The target is the MD-2-related lipid-recognition domain-containing protein from Schizophora.

Target sequence: MRGFFVYYLKILWAFLVINESIASVTKLSPENVYKKILSLRSLPFEDCGSLYNVNYLNIESCSKVPCSMTRNSTVKVTVLFDDNGNGVSFLKHEVRWVFTYLKTKAAISPDPCDGDHNCILNVNESKSYWANIYVNPTLPVMRGSMLWEAKDENNKNLICFEVPVVITE

Starting binder: AIRIIIRKIIKRPFKKFKRLVKRQMRKHLKYFKKINKKKGLSKKQTRRLIILLKNYFRRLLRKYYKKFIILLKLA

Computed backbone of the complex, before any changes:
Amino acid sequence: MRGFFVYYLKILWAFLVINESIASVTKLSPENVYKKILSLRSLPFEDCGSLYNVNYLNIESCSKVPCSMTRNSTVKVTVLFDDNGNGVSFLKHEVRWVFTYLKTKAAISPDPCDGDHNCILNVNESKSYWANIYVNPTLPVMRGSMLWEAKDENNKNLICFEVPVVITE
Amino acid sequence: AIRIIIRKIIKRPFKKFKRLVKRQMRKHLKYFKKINKKKGLSKKQTRRLIILLKNYFRRLLRKYYKKFIILLKLA
Repeated sequence: MRGFFVYYLKILWAFLVINESIASVTKLSPENVYKKILSLRSLPFEDCGSLYNVNYLNIESCSKVPCSMTRNSTVKVTVLFDDNGNGVSFLKHEVRWVFTYLKTKAAISPDPCDGDHNCILNVNESKSYWANIYVNPTLPVMRGSMLWEAKDENNKNLICFEVPVVITE
Repeated sequence: AIRIIIRKIIKRPFKKFKRLVKRQMRKHLKYFKKINKKKGLSKKQTRRLIILLKNYFRRLLRKYYKKFIILLKLA
């Protein structure tokens, strides 16, 4: 009788573990796994008060921070985020180079809101922006950061993040 | 003899579980390709994310395989 009880408990444990494993795998949402994988691949950045959730940052030719930014080059930046609110009627992207003694505007192209860019924000979908950022040869060859802000009509930062960079020759 | 029966009972469902994990991985692969194309990510960026997705499912399978081994030791 004792041997059958231990046998029964072991079968019950195996059944529970297998059923839990099946449930865990079948409950995996492709959207949630996608966001998790994005966070693993994303460049690390400092969020400076974004109202939206910034999920993914990619900077071309940069695999780790601080990002090396060669003077007189152009780098493509791609940002993925979740729109947590209603749409906006106005959205302005402002990108700045930040150093200990200098904060200066970065030249971006095209306008992130031009053409097929997703400037009109509707609820229920992850969105992306991209822009080419020109590394002006007048920038000092030193460590700094790149500050990216996207502001609505009320000057509120829907997106705000900062990435360590090094300007190189 | 009872131990051999318990091991058989555990191994068969784990084989079916491996098939389930592979099927779920394929479903997630299709979603990743579709959503990245919609968002304008390049094929290179998509391939790098797919590598991480495959590793995610491999680690998931390894996690549950370790639980399976613990059950076999208790048998």

All structures and changes in binding described here are computer predictions, not laboratory measurements.

What happens if the starting binder changes leucine 49 to serine and leucine 53 to tryptophan? The candidate is predicted to bind far more weakly, so the starting design remains the incumbent, the best so far. Leu49 rests against the target's Ile37, Leu38 and Arg41, while Leu53 only grazes its Val33 and Ile37. The candidate cannot be placed reliably on the target. Serine may give up useful nonpolar packing, or tryptophan may be too bulky.

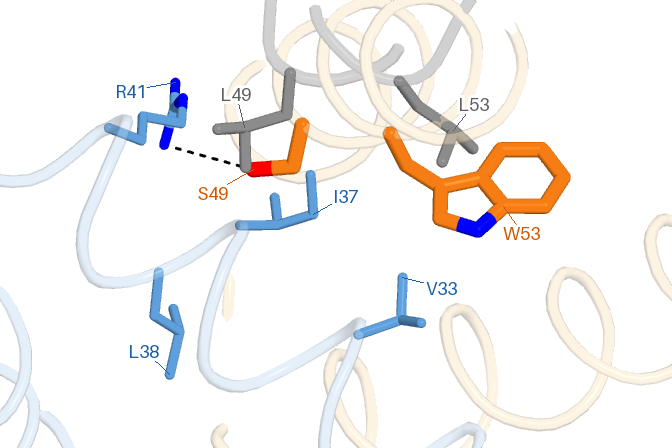
Leucine 49 to serine and leucine 53 to tryptophan, with old side chains gray, new ones orange, and target Val33, Ile37, Leu38 and Arg41 blue. Dashes in these pictures mark polar contacts in a single prediction; the discussion ignores those that don't recur across predictions.

How does the binder fare with phenylalanine 17 to glutamate and asparagine 36 to aspartate? It is predicted to bind much more weakly, and both changes are dropped. In the incumbent, Phe17 covers target Ser21, Ile22 and Val25, and Asn36 hydrogen-bonds to target Tyr34. No dependable model of the new complex emerges, but burying negative charge against these uncharged residues would plausibly be costly.

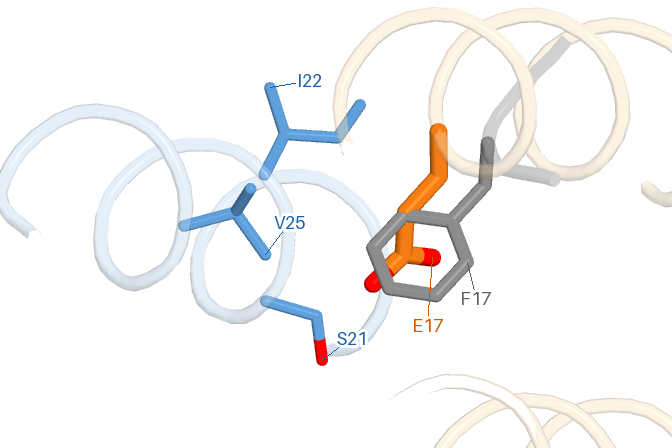
Phenylalanine 17 to glutamate, beside target Ser21, Ile22 and Val25.

What about lysine 39 to leucine with alanine 75 to valine? This candidate is predicted to bind more tightly and becomes the incumbent. Leu39 gives up lysine's hydrogen bond to the backbone of target Ser126, but keeps its own backbone bond to target Ser128 and lies against target Leu80, Lys127 and Ser128. Val75, like the alanine before it, hardly reaches the target. Nonpolar packing at position 39 is therefore the likelier explanation, though neither change is tested alone.

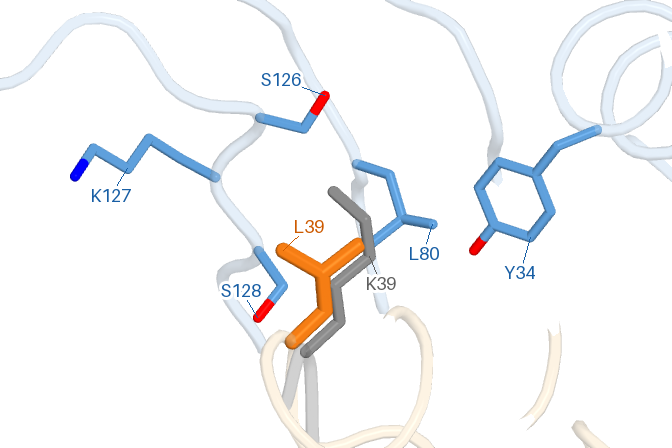
Lysine 39 to leucine, among target Tyr34, Leu80, Ser126, Lys127 and Ser128.

What follows from phenylalanine 17 to leucine, phenylalanine 32 to lysine and lysine 38 to proline? The candidate is predicted to bind far more weakly and is set aside. The changes remove one ring from target Ser21, Ile22 and Val25, another from target Val33, Tyr34 and Ile37, and a salt bridge to target Glu125. Proline may also disturb the binder's first helix. With no trustworthy structure for the candidate, these possible causes remain tangled.

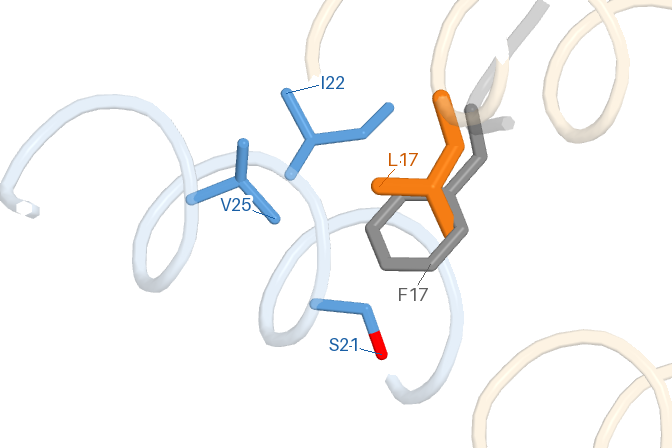
Phenylalanine 17 to leucine, facing target Ser21, Ile22 and Val25.

Does it matter if the binder changes proline 13 to lysine and isoleucine 35 to lysine? It is predicted to bind more tightly, and both changes carry forward. Lys35 keeps isoleucine's contact with target Tyr34 while adding a salt bridge to target Glu31 and a hydrogen bond to target Ser126. Lysine seems well suited here, with a carbon chain for the ring and a charged tip for the polar partners. Lys13 touches target Phe15 as well as Ile18, and removing proline may steady the helix, so either change could contribute.

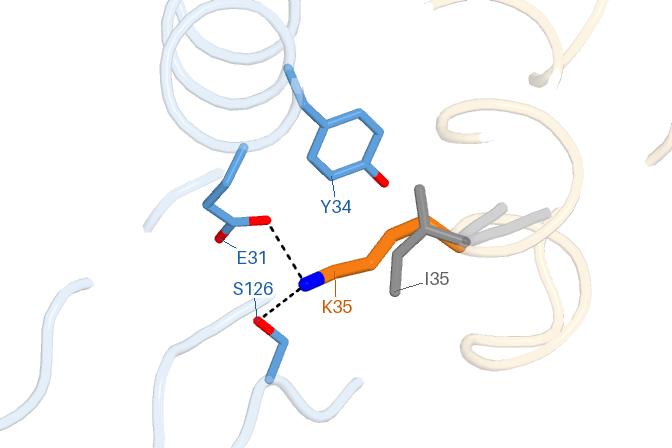
Isoleucine 35 to lysine, with target Glu31, Tyr34 and Ser126.

Where do lysine 35 to arginine and leucine 41 to methionine lead? The candidate is predicted to bind more weakly, so the incumbent stays. Arg35 preserves the contacts with target Glu31 and Tyr34 but loses the hydrogen bond to target Ser126. In the binder's loop, Met41 meets target Tyr56, whereas leucine meets target Leu80. Either the missing bond or the shifted packing could be responsible.

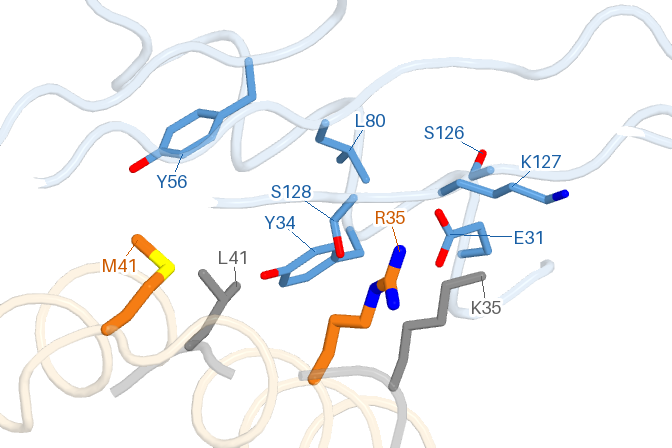
Lysine 35 to arginine and leucine 41 to methionine, near target Glu31, Tyr34, Tyr56, Leu80 and Ser126.

What is the effect of valine 21 to leucine and phenylalanine 68 to tyrosine? Predicted binding is about the same, and neither is kept. Leu21 touches target Val25 just as valine does, so the extra carbon finds no new partner. Tyr68 lacks phenylalanine's steady contact with target Ile18, which suggests that this contact matters little.

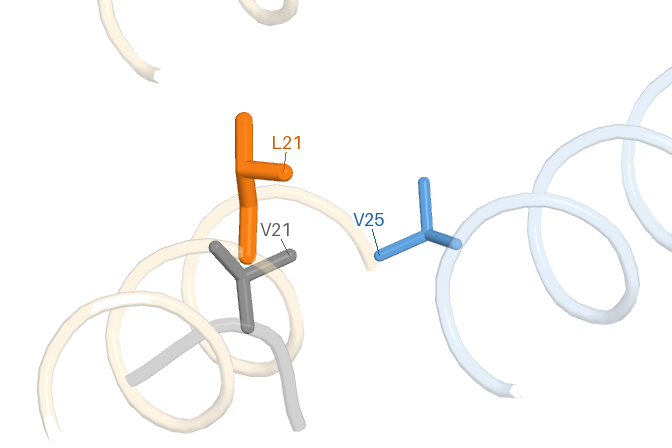
Valine 21 to leucine, next to target Val25.

How about isoleucine 9 to phenylalanine with leucine 53 to methionine? The candidate is predicted to bind about as tightly as the incumbent, which keeps its place. Position 9 trades target Phe15 for target Ile18, and Met53 remains at the fringe of target Val33 and Ile37. Contacts gained and lost elsewhere appear to balance.

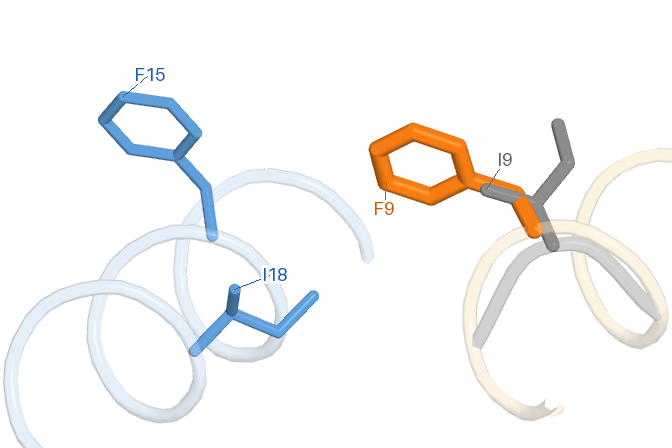
Isoleucine 9 to phenylalanine, alongside target Phe15 and Ile18.

What comes of arginine 48 to aspartate, leucine 52 to alanine and lysine 67 to isoleucine? This candidate is predicted to bind more tightly, and all three changes enter the incumbent. Arg48 holds a positive charge close to the target's positive Arg41, whereas Asp48 forms a salt bridge with it. Ala52 still touches that arginine but no longer reaches target Ile37, and Ile67 only brushes target Val17. Turning repulsion into attraction is the most natural explanation, although the three changes are not separated here.

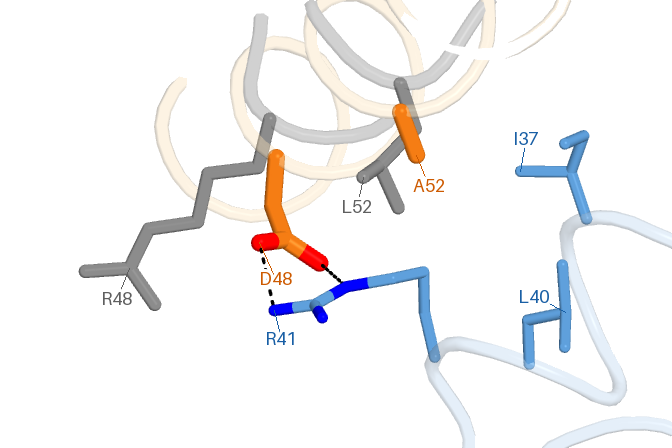
Leucine 52 to alanine and arginine 48 to aspartate, by target Ile37, Leu40 and Arg41.

How does a candidate with tyrosine 31 to arginine and leucine 49 to lysine compare? It is predicted to bind far more weakly and is discarded. Tyr31 lies against target Pro30, Glu31 and Tyr34 and hydrogen-bonds to the glutamate, but Arg31 retains only the proline contact. Lys49 keeps target Leu38 and exchanges target Arg41 for a hydrogen bond to target Tyr56, while the binder's Gln45 loses its bonds to target Asn58 and Thr78. Both the missing ring and a new positive charge near target Arg41 may hurt.

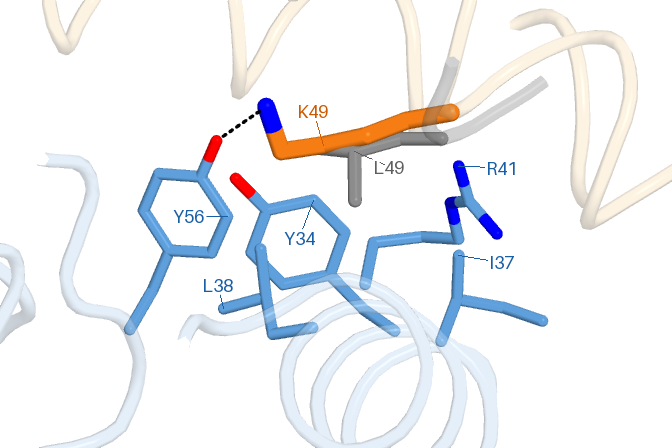
Leucine 49 to lysine, amid target Tyr34, Ile37, Leu38, Arg41 and Tyr56.

What if the changes are histidine 28 to tyrosine and aspartate 48 to glutamine? The candidate is predicted to bind more weakly, leaving the incumbent in place. Tyr28 keeps histidine's contacts with target Leu28, Pro30 and Val33, adding target Ser29 and a hydrogen bond to that leucine's backbone. Neutral Gln48, however, loses the salt bridge and scarcely meets target Arg41. This supports a role for negative charge at position 48, though tyrosine may carry a cost of its own.

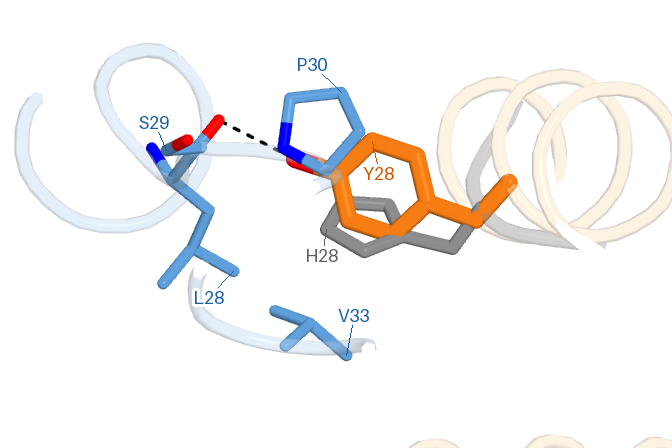
Histidine 28 to tyrosine, with target Leu28, Ser29, Pro30 and Val33.

What do arginine 3 to methionine, phenylalanine 17 to tyrosine and tyrosine 31 to leucine do together? The resulting binder is predicted to bind more weakly and is not kept. Met3 makes fuller contact with target Tyr7, and Tyr17 has the same partners as phenylalanine. Leu31 holds on to target Pro30 but loses target Glu31 and Tyr34, making it the likeliest cause.

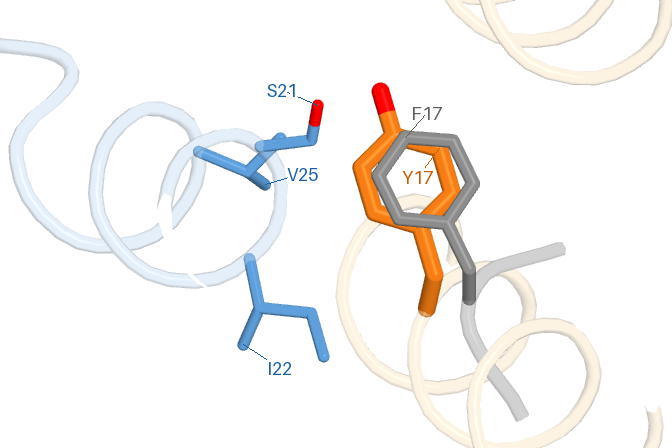
Phenylalanine 17 to tyrosine, against target Ser21, Ile22 and Val25.

And if tyrosine 31 to leucine is paired with phenylalanine 32 to lysine? This candidate is also predicted to bind more weakly, and the incumbent stands. Leu31 again reaches only target Pro30. Lys32 gains a salt bridge to target Glu31 and touches target Pro30 and Tyr34, but leaves target Val33 and Ile37. The new charge pair apparently cannot make up for the two rings.

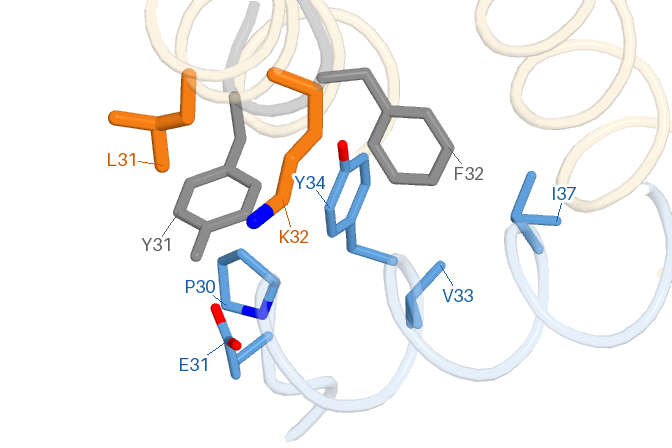
Phenylalanine 32 to lysine and tyrosine 31 to leucine, around target Pro30, Glu31, Val33, Tyr34 and Ile37.

How does binding respond to isoleucine 10 to leucine and leucine 74 to isoleucine? It is predicted to be essentially unchanged, so the incumbent is retained. Position 10 still meets target Phe15 and Ile18, and position 74 still meets target Lys10 and Trp13. These sites seem indifferent to where the nonpolar side chain branches.

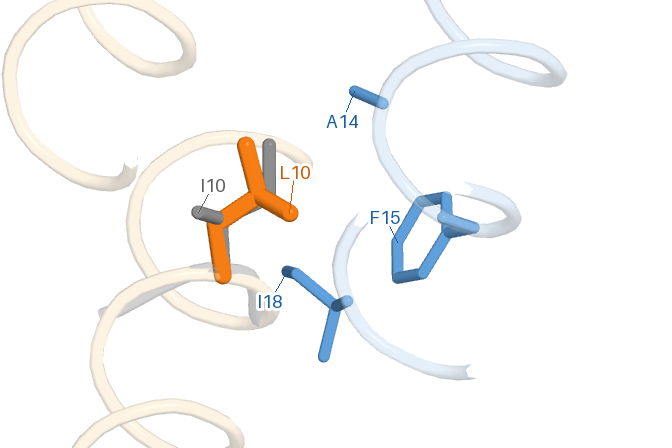
Isoleucine 10 to leucine, near target Ala14, Phe15 and Ile18.

What results from phenylalanine 17 to tryptophan, glutamine 45 to aspartate and phenylalanine 57 to arginine? The candidate is predicted to bind more weakly and is passed over. Trp17 keeps phenylalanine's partners, but the binder's nearby Leu20 loses target Ile22 and Val25, perhaps through crowding. Asp45 lacks glutamine's hydrogen bonds to target Asn58 and Thr78, and Arg57 largely loses phenylalanine's contact with target Leu28. The salt bridge from Asp48 to target Arg41 also disappears, so several losses may contribute.

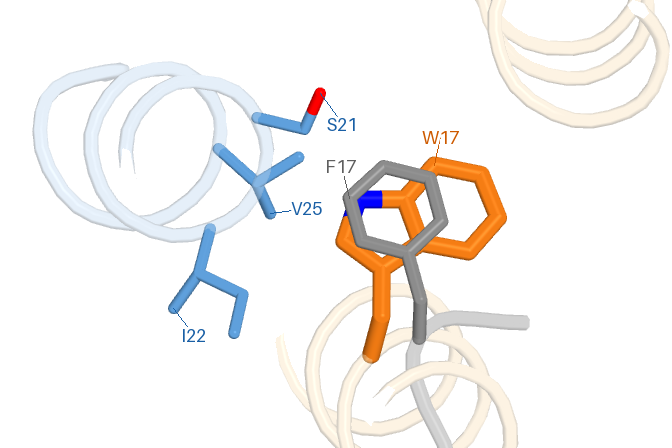
Phenylalanine 17 to tryptophan, beside target Ser21, Ile22 and Val25.

The best design overall is the last incumbent, which differs from the start by Lys13, Lys35, Leu39, Asp48, Ala52, Ile67 and Val75. It is predicted to bind far more tightly than the starting binder, and its interface is modelled with confidence.

Final binder: AIRIIIRKIIKRKFKKFKRLVKRQMRKHLKYFKKKNKKLGLSKKQTRDLIIALKNYFRRLLRKYYKIFIILLKLV

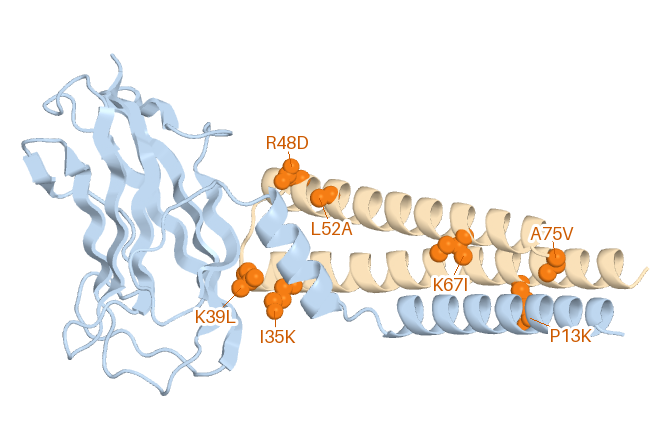
The whole final complex, with the target pale blue, the binder pale orange and side chains that differ from the start as orange spheres.

Against this target, the predictions favor a helical binder with a long, mostly nonpolar face. Phe17 covers target Ile22 and Val25, Tyr31 and Phe32 meet the patch around target Tyr34, and Leu49 rests on target Leu38. Every candidate replacing one of these four is predicted to bind more weakly, though always with other changes present. Similar nonpolar side chains appear interchangeable at binder positions 10, 21 and 74.

Around that face, the predictions favor matched polar partners: Lys35 for target Glu31 and Ser126, Asp48 for target Arg41, and Gln45 for target Asn58 and Thr78. They also lean toward leucines at binder positions 39 and 41, beside target Leu80. They argue against positive charge near target Arg41, charged replacements for the central nonpolar residues and, more tentatively, proline within the binder's first helix.